Mutating a minibinder against a bacterial DUF86 domain-containing protein

The target is a bacterial DUF86 domain-containing protein: MSERNWRLFLLDIRESASRVLEYAGSMSREEFLGDSKTVDAVIRNLAIIGEAAKKVPADIRRRYPAVEWKKMAGLRDIVVHDYFGIDEDIIWDVVSVKMPELLQQIEWLTGELSST

The starting minibinder is: SEIEEILEEIEEVLDYLRDVIGDEEVYEKMLERIIALIDSGNVTAPEIFDVYLEVLMELDEVDDDKSRALFRLMIILYLLIDEYQRRIRARQ

Computed backbone of the complex, before any changes:
């Protein structure tokens, strides 16, 4: 993988984070959890974010520590477990609290890199 | 008692977490957070997930098998702490 191709993983992260907020950002907790199609779509995008974050080279991740790369990578782990509604509480916290912050981080980075 | 049994189970899960984490400094940091959550009286799943993410961020190399083991253990730990706290509240 060439160094320039890893920028495509950043675009994947940004696009998927934007989709999560598009799908669920205006919903209440009850609306979100009652909409299984939206929950499934969010879960799919969390997996994309996590996989893409893992593919960003380590030297790039170290260069931009303001981006919480391992937090993004950890989002995929939610997809693998279904523990009696516990994942729903975690997914809602990701949508309502974590995703806006992570999107800001990746948008900042993509803006930094567009000048190079 | 049931409460003592749950505390024993919590201790066992913490011992297994120690083995999986492997880094004593990271484990002690996690343990400090977990003790604080136990003492809070009302742990939430997002709080336990935050502890999990902090462990991931502190460890150097975590492959998929290790991250899955850590996440599963953290969820089990959440269930045990939640049950412990519910029983303590019920005594009051």
């Amino acid at each position: 993988m060439s160094e320039r191709n890893w920028r495509l993983f950043l675009l994947d992260i940004r696009e998927s984070a934007s989709r999560v907020l598009e799908y669920a950002g205006s919903m209440s907790r009850e609306e979100f959890l009652g909409d299984s199609k939206t929950v499934d779509a969010v879960i799919r995008n969390l997996a994309i974010i996590g996989e893409a974050a893992k593919k960003v080279p380590a030297d790039i991740r170290r260069r931009y520590p303001a981006v919480e790369w391992k937090k993004m990578a950890g989002l995929r782990d939610i997809v693998v477990h279904d523990y009696f509604g516990i994942d729903e509480d975690i997914i809602w916290d990701v949508v309502s609290v974590k995703m806006p912050e992570l999107l800001q981080q990746i948008e900042w980075l993509t803006g930094e890199l567009s000048s190079t | 008692s049931e409460i003592e049994e749950i505390l024993e189970e919590i201790e066992e899960v913490l011992d297994y977490l120690r083995d999986v984490i492997g880094d004593e400094e990271v484990y002690e940091k996690m343990l400090e957070r977990i003790i604080a959550l136990i003492d809070s009286g009302n742990v939430t799943a997002p709080e336990i997930f935050d502890v999990y993410l902090e462990v991931l961020m502190e460890l150097d190399e975590v492959d998929d098998d290790k991250s899955r083991a850590l996440f599963r253990l953290m969820i089990i730990l959440y269930l045990l702490i939640d049950e412990y706290q519910r029983r303590i509240r019920a005594r009051q």

All structures here are predicted, and the verdicts on binding are computed from them rather than measured.

If I had to sum up the first candidate, D50I/L59Y/L79D, I'd call its predicted binding far worse than the starting design's. In the original binder, D50 forms a salt bridge with target K98, the L59 backbone hydrogen-bonds to target K70, and L79 rests on target I86. The variant has no reliable docked position. Losing the bridge and pressing a carboxylate against isoleucine are both plausible costs, and the start remains the working design.

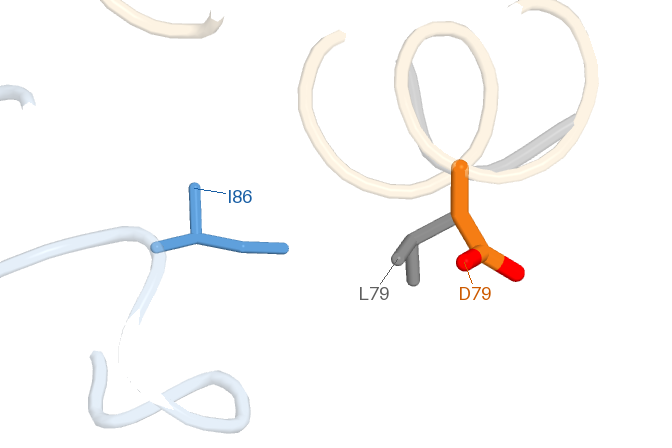
L79D overlaid on the earlier pose near target I86, with the old side chain gray, the new one orange and target residues blue. Throughout, dashed lines are the polar contacts of just the one model drawn; some don't hold up in repeat predictions, and the text doesn't count them.

What A45L/L56Y/D64Q does, basically, is cut predicted binding sharply, leaving no trustworthy complex. Binder A45 normally sits against target I90, and binder L56 grazes target K70, G74 and D77, so larger side chains may not fit. Glutamine also lacks the charge that lets binder D64 pair with target K54 and R76.

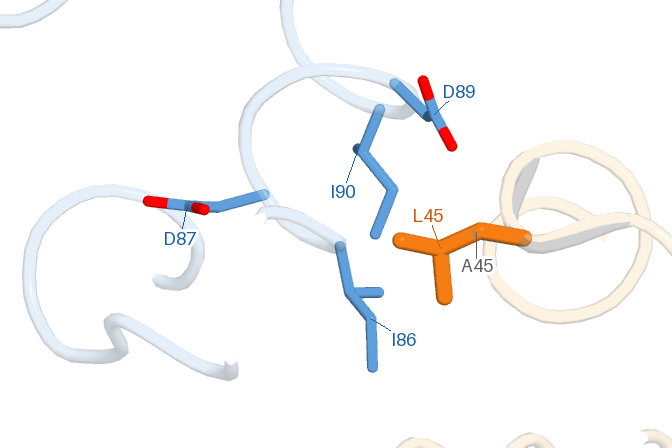
A45L on the earlier pose, beside target I86, D87, D89 and I90.

With M57Q/F71Y/I76E, modelled binding improves greatly, and this becomes the working design. Binder Y71 keeps the phenylalanine's packing against target D77 and I78 and adds a hydrogen bond to target D87. Binder Q57, like the methionine, only brushes target K70 and K71, and position 76 makes no lasting contact either way. The new hydroxyl is the most visible explanation, though it is not tested alone.

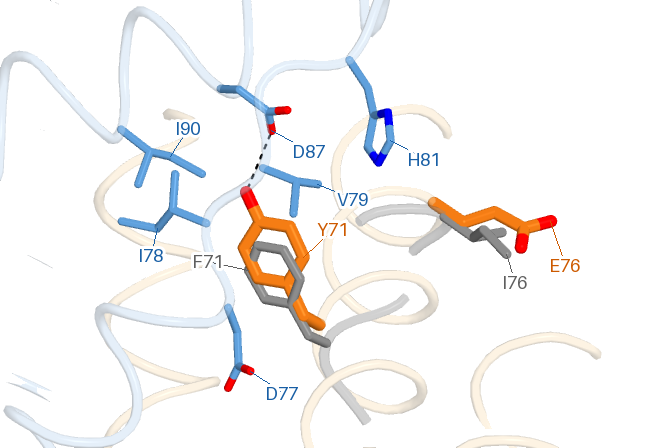
F71Y and I76E, with target D77, I78, H81 and D87.

I'd annotate E32A/Y52H/R72E as enhancing predicted affinity, and all three mutations carry forward. Binder H52 keeps the hydrogen bond to target D77 while giving up the tyrosine's packing. Binder E72 hydrogen-bonds to target H81, where arginine had only skimmed target Y83. Nearby, binder R68 now reaches the backbone of target R76, escapes that residue's positive charge and leans on target V79. Binder position 32 makes no steady contact, so I suspect the gain lies around E72 and R68.

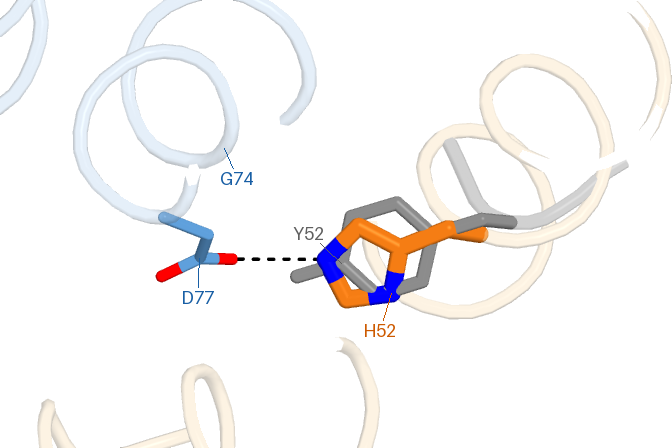
Y52H beside target G74 and D77.

The H52Y/Y71F/E72R variant is expected to associate with the target far less readily than the working design. It restores three starting residues to the binder. Y52 still hydrogen-bonds to target D77, but F71 hardly reaches target D77 and I78, and R72 loses the bond to target H81. Binder R68 also lets go of target V79 and the R76 backbone. This supports H52, Y71 and E72 as a group, without ranking them.

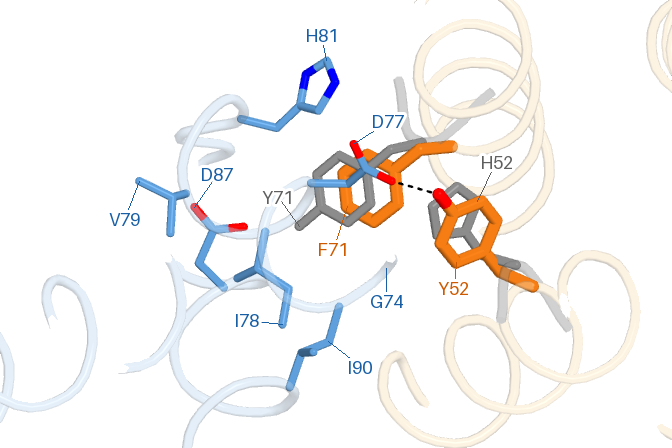
Y71F and H52Y, with target G74, D77, I78 and D87.

The effect of P46I/F49S/D63E on computed binding, judged against the working design, is a large reduction, with no dependable pose. Binder F49 nestles among target L75, I78, I90 and K98, and serine would probably leave that mostly greasy site unfilled. Binder P46, lying against target D89 and D93, could matter too, whereas binder D63 only grazes target K54.

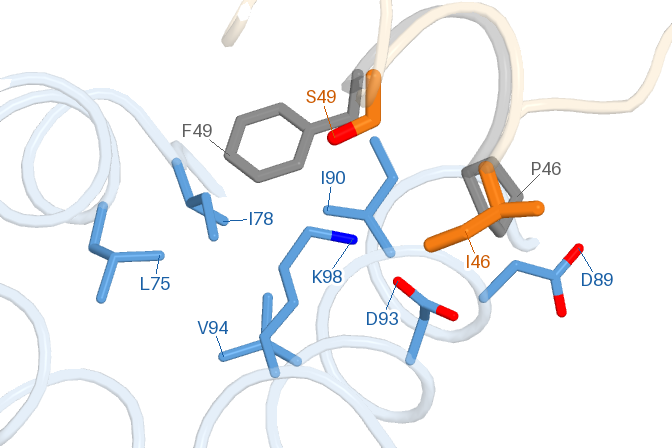
F49S and P46I on the earlier pose, with target L75, I78, D89, I90 and D93.

Summed up briefly, D50S/L53R/D64S is far worse in the prediction, and its placement is uncertain. The serines remove the binder's salt bridges to target K98, K54 and R76. Binder L53 lies against target K71, G74 and K98, so arginine there would bring positive charge between two lysines. All three changes plausibly make a poorer match for this basic surface.

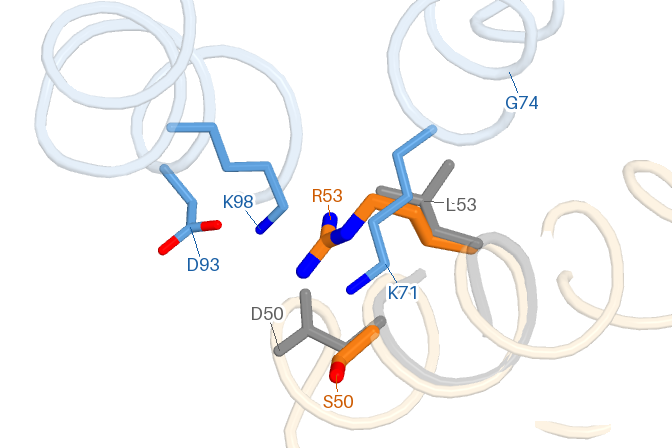
L53R and D50S on the earlier pose, near target K71, G74, D93 and K98.

What P46Y/L56E/Y71I does is greatly reduce modelled binding. With no convincing complex, I can only reason from the old contacts. Isoleucine cannot reproduce the flat ring that binder Y71 lays on target D77 and I78, binder E56 would put an acid near target D77, and binder Y46 may crowd target D89 and D93.

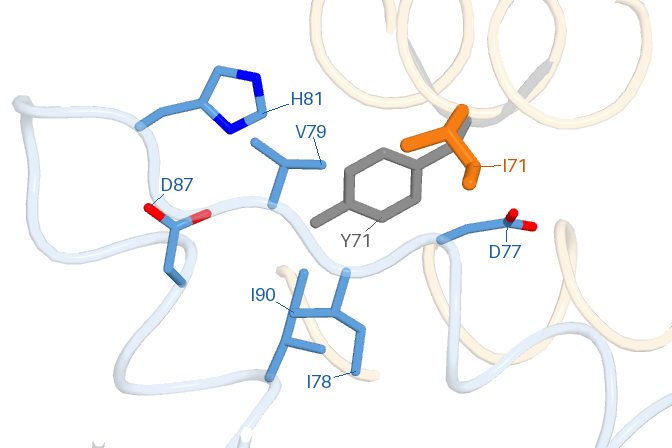
Y71I on the earlier pose, with target D77, I78 and D87.

With S67K/Y71M/L79M, predicted binding weakens severely and the binder finds no settled position. Its small S67 hydrogen-bonds to target D77, and lysine, despite the complementary charge, may be too long for that spot. The methionines also replace the ring against target D77 and I78 and the leucine against target I86, so the blame cannot be assigned.

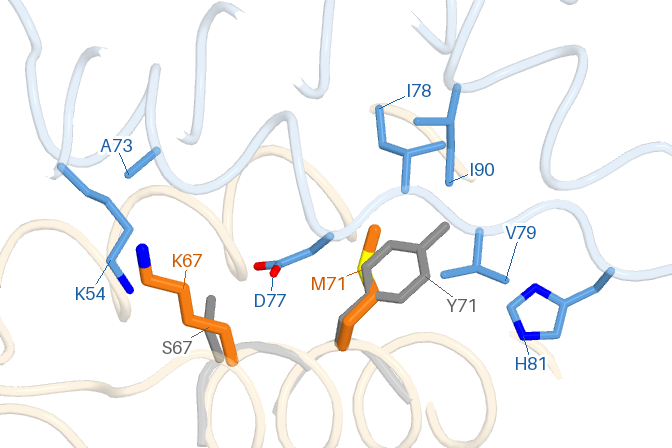
Y71M and S67K on the earlier pose, near target K54, D77 and I78.

Q57D/S67R/E72Y goes down as strongly reducing expected affinity, again without a credible pose. Another long cation replaces binder S67 beside target D77, consistent with a lack of room there. The binder also gives up the glutamate that bonds to target H81, while its Q57 had little hold on target K70 and K71 to lose.

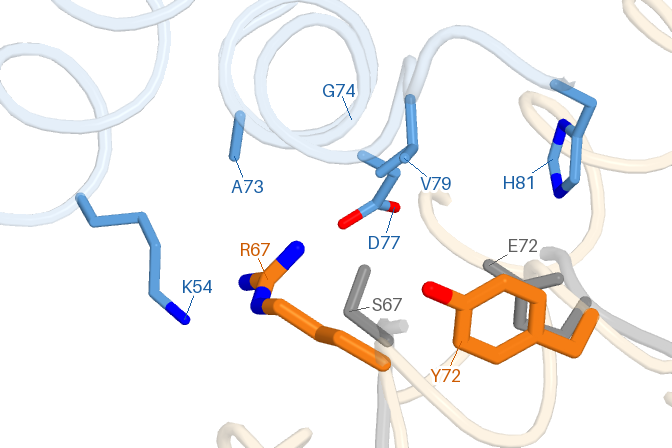
S67R and E72Y on the earlier pose, with target K54, D77 and H81.

The P46Y/L53Y/D60W variant is predicted to engage the target far less readily than the working design, and cannot be placed reliably. Bulky aromatics replace the binder's proline against target D89 and D93, its leucine over target G74, and a loop aspartate near target K70. Packing over glycine brings a side chain close to the target backbone, so crowding by binder Y53 is a reasonable guess.

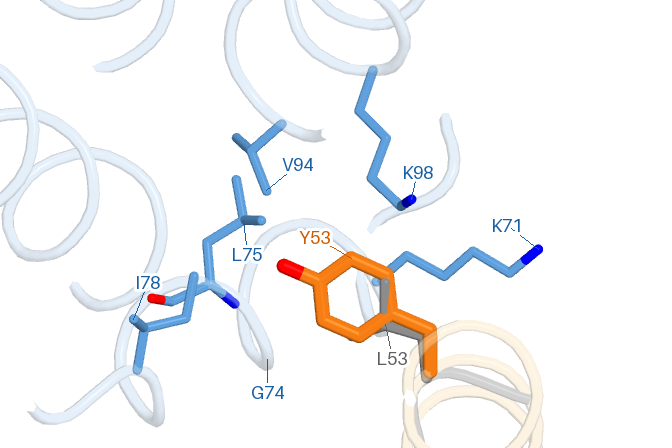
L53Y on the earlier pose, among target K71, G74, L75 and K98.

Judged against the working design, the effect of L53E/Q57E/R68Y is a steep fall in computed binding, with no clear docking. Binder R68 hydrogen-bonds to the backbone of target R76 and D77, an arrangement tyrosine is unlikely to copy. Glutamate at binder position 53 might seem suited to target K71 and K98, but leucine's nonpolar packing may matter more than charge.

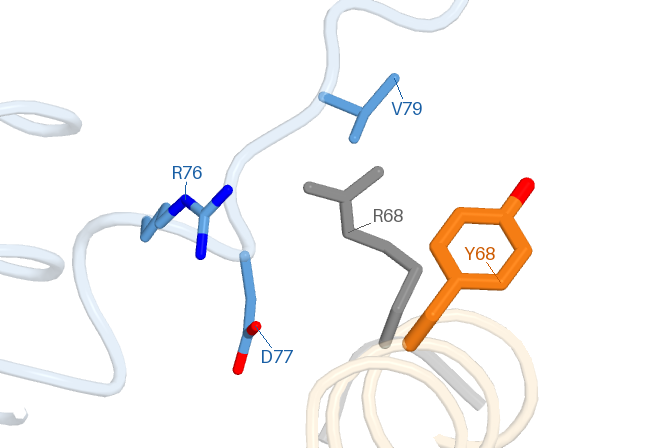
R68Y on the earlier pose, beside target R76, D77 and V79.

My short verdict on F49Y/H52R/R87E is that predicted binding is far worse, with no pose worth interpreting. Binder Y49 would push a hydroxyl toward target L75, I78 and I90, and arginine may not reproduce binder H52's compact hydrogen bond to target D77. Binder R87 has no stable target contact, which makes the other two mutations likelier causes.

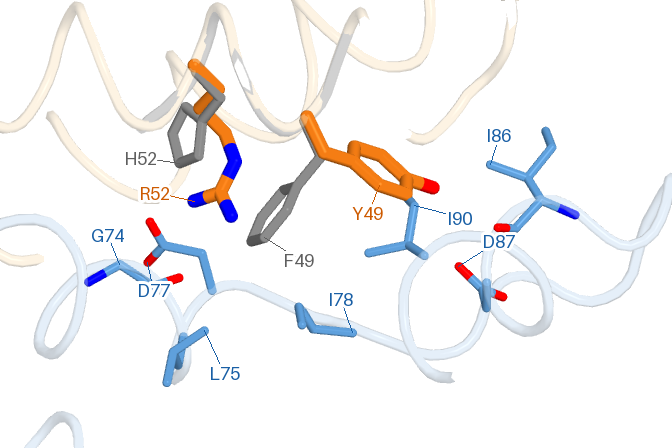
F49Y and H52R on the earlier pose, with target L75, D77, I78 and I90.

What D60E/L79I/R91N does, basically, is boost predicted binding, and it becomes the working design. Binder I79 keeps target I86 and also reaches target Y83, suggesting that its branching suits this patch. Binder E60 makes a backbone hydrogen bond to target K70, which the aspartate only brushed, and position 91 stays out of contact. The gain comes even though binder D64 moves near the like-charged target E51 and binder R68 slips off target V79.

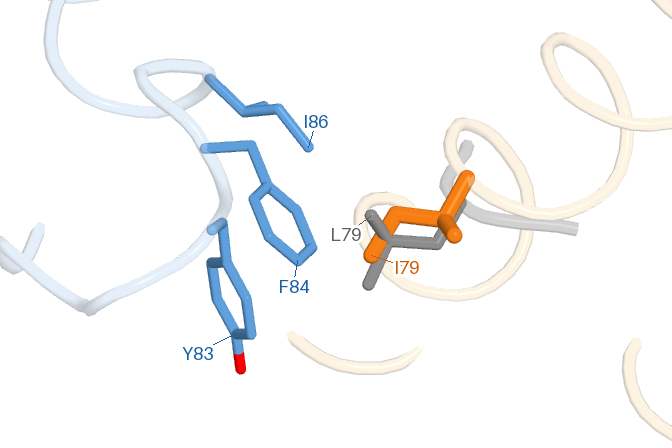
L79I beside target Y83, F84 and I86.

With S1G/E2V/E54D, modelled binding holds about steady, and the mutations are not kept. The binder's first two residues make no lasting contact before or after. Its D54 gains a salt bridge to target K71 that glutamate lacked, and its Q57 settles against the same lysine. The contacts don't explain why this brings no clear benefit.

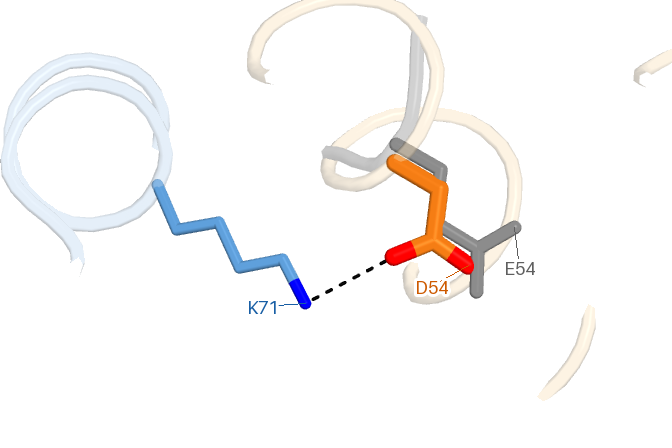
E54D beside target K71.

I'd label F49Y/H52Y/E54D as reducing predicted affinity. Binder Y49 keeps target I78, I90 and K98 but loses L75 and V94, as though the hydroxyl stops the ring seating fully. Binder Y52 retains the bond to target D77 and covers target G74, which binder L53 no longer packs against, and binder E72 loses target H81. The salt bridge from binder D54 to target K71 recurs from the previous, neutral candidate, so suspicion falls on the tyrosines.

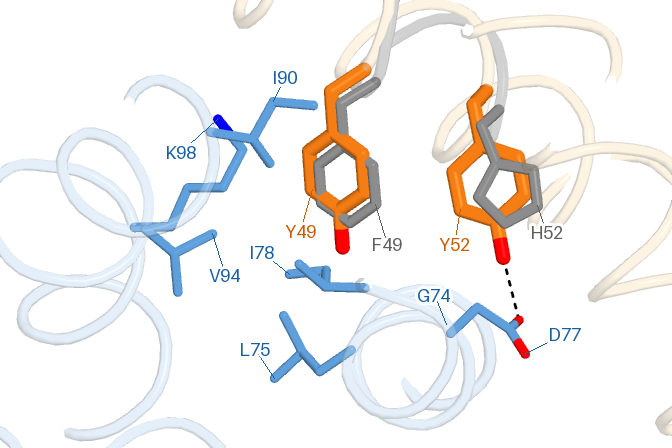
F49Y and H52Y, with target G74, L75, D77, I78 and V94.

The effect of D50Q/L56F/E60K on expected binding, relative to the working design, is a large reduction, leaving the pose unresolved. Binder Q50 cannot keep the salt bridge to target K98, binder F56 may be too bulky near target G74 and D77, and binder K60 would face the like charge of target K70.

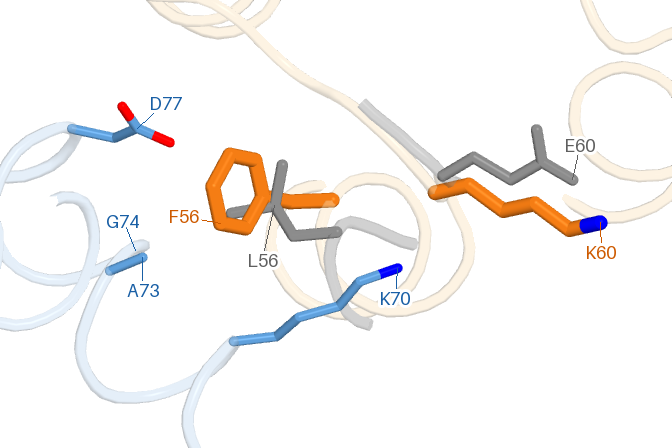
L56F and E60K on the earlier pose, near target K70, A73, G74 and D77.

The best design overall carries E32A/Y52H/M57Q/D60E/F71Y/R72E/I76E/L79I/R91N, has a confidently modelled interface and is predicted to bind far better than the start: SEIEEILEEIEEVLDYLRDVIGDEEVYEKMLARIIALIDSGNVTAPEIFDVHLEVLQELEEVDDDKSRALYELMIELYILIDEYQRRIRANQ

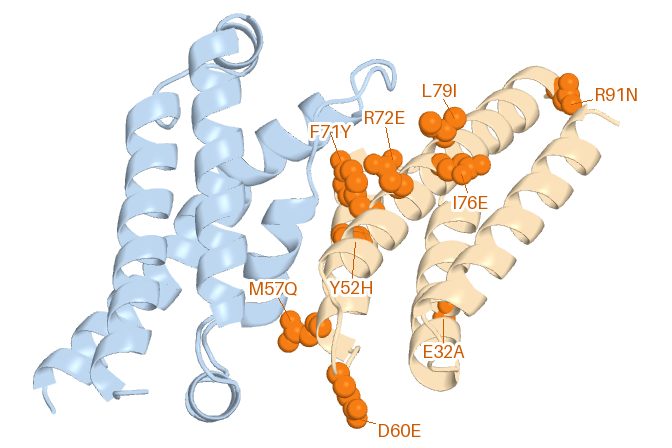
The whole final complex, with the target pale blue, the binder pale orange and side chains that differ from the start as orange spheres.

Against this target, the predictions favor nonpolar packing from two binder helices, edged with polar contacts. On the binder's third helix, that means phenylalanine at 49 against target L75, I78, I90 and V94, leucine at 53 over target G74, and compact residues at 45 and 46. On the fourth, tyrosine at 71 covers target D77 and I78 and can bond to target D87, while binder I75, Y78 and I79 cover the patch formed by target Y83 and I86.

Around that core, they favor binder acids at 50 for target K98, at 64 for target K54 and R76, and at 72 for target H81, with binder H52, S67 and R68 hydrogen-bonding around target D77 and the loop backbone at 59 and 60 meeting target K70. Because mutations always come in groups, the cautions are inferences: avoid hydroxyls at binder position 49, charge or extra bulk at 53 and 56, long cations at 67, and giving up Y71 or the salt-bridging acids.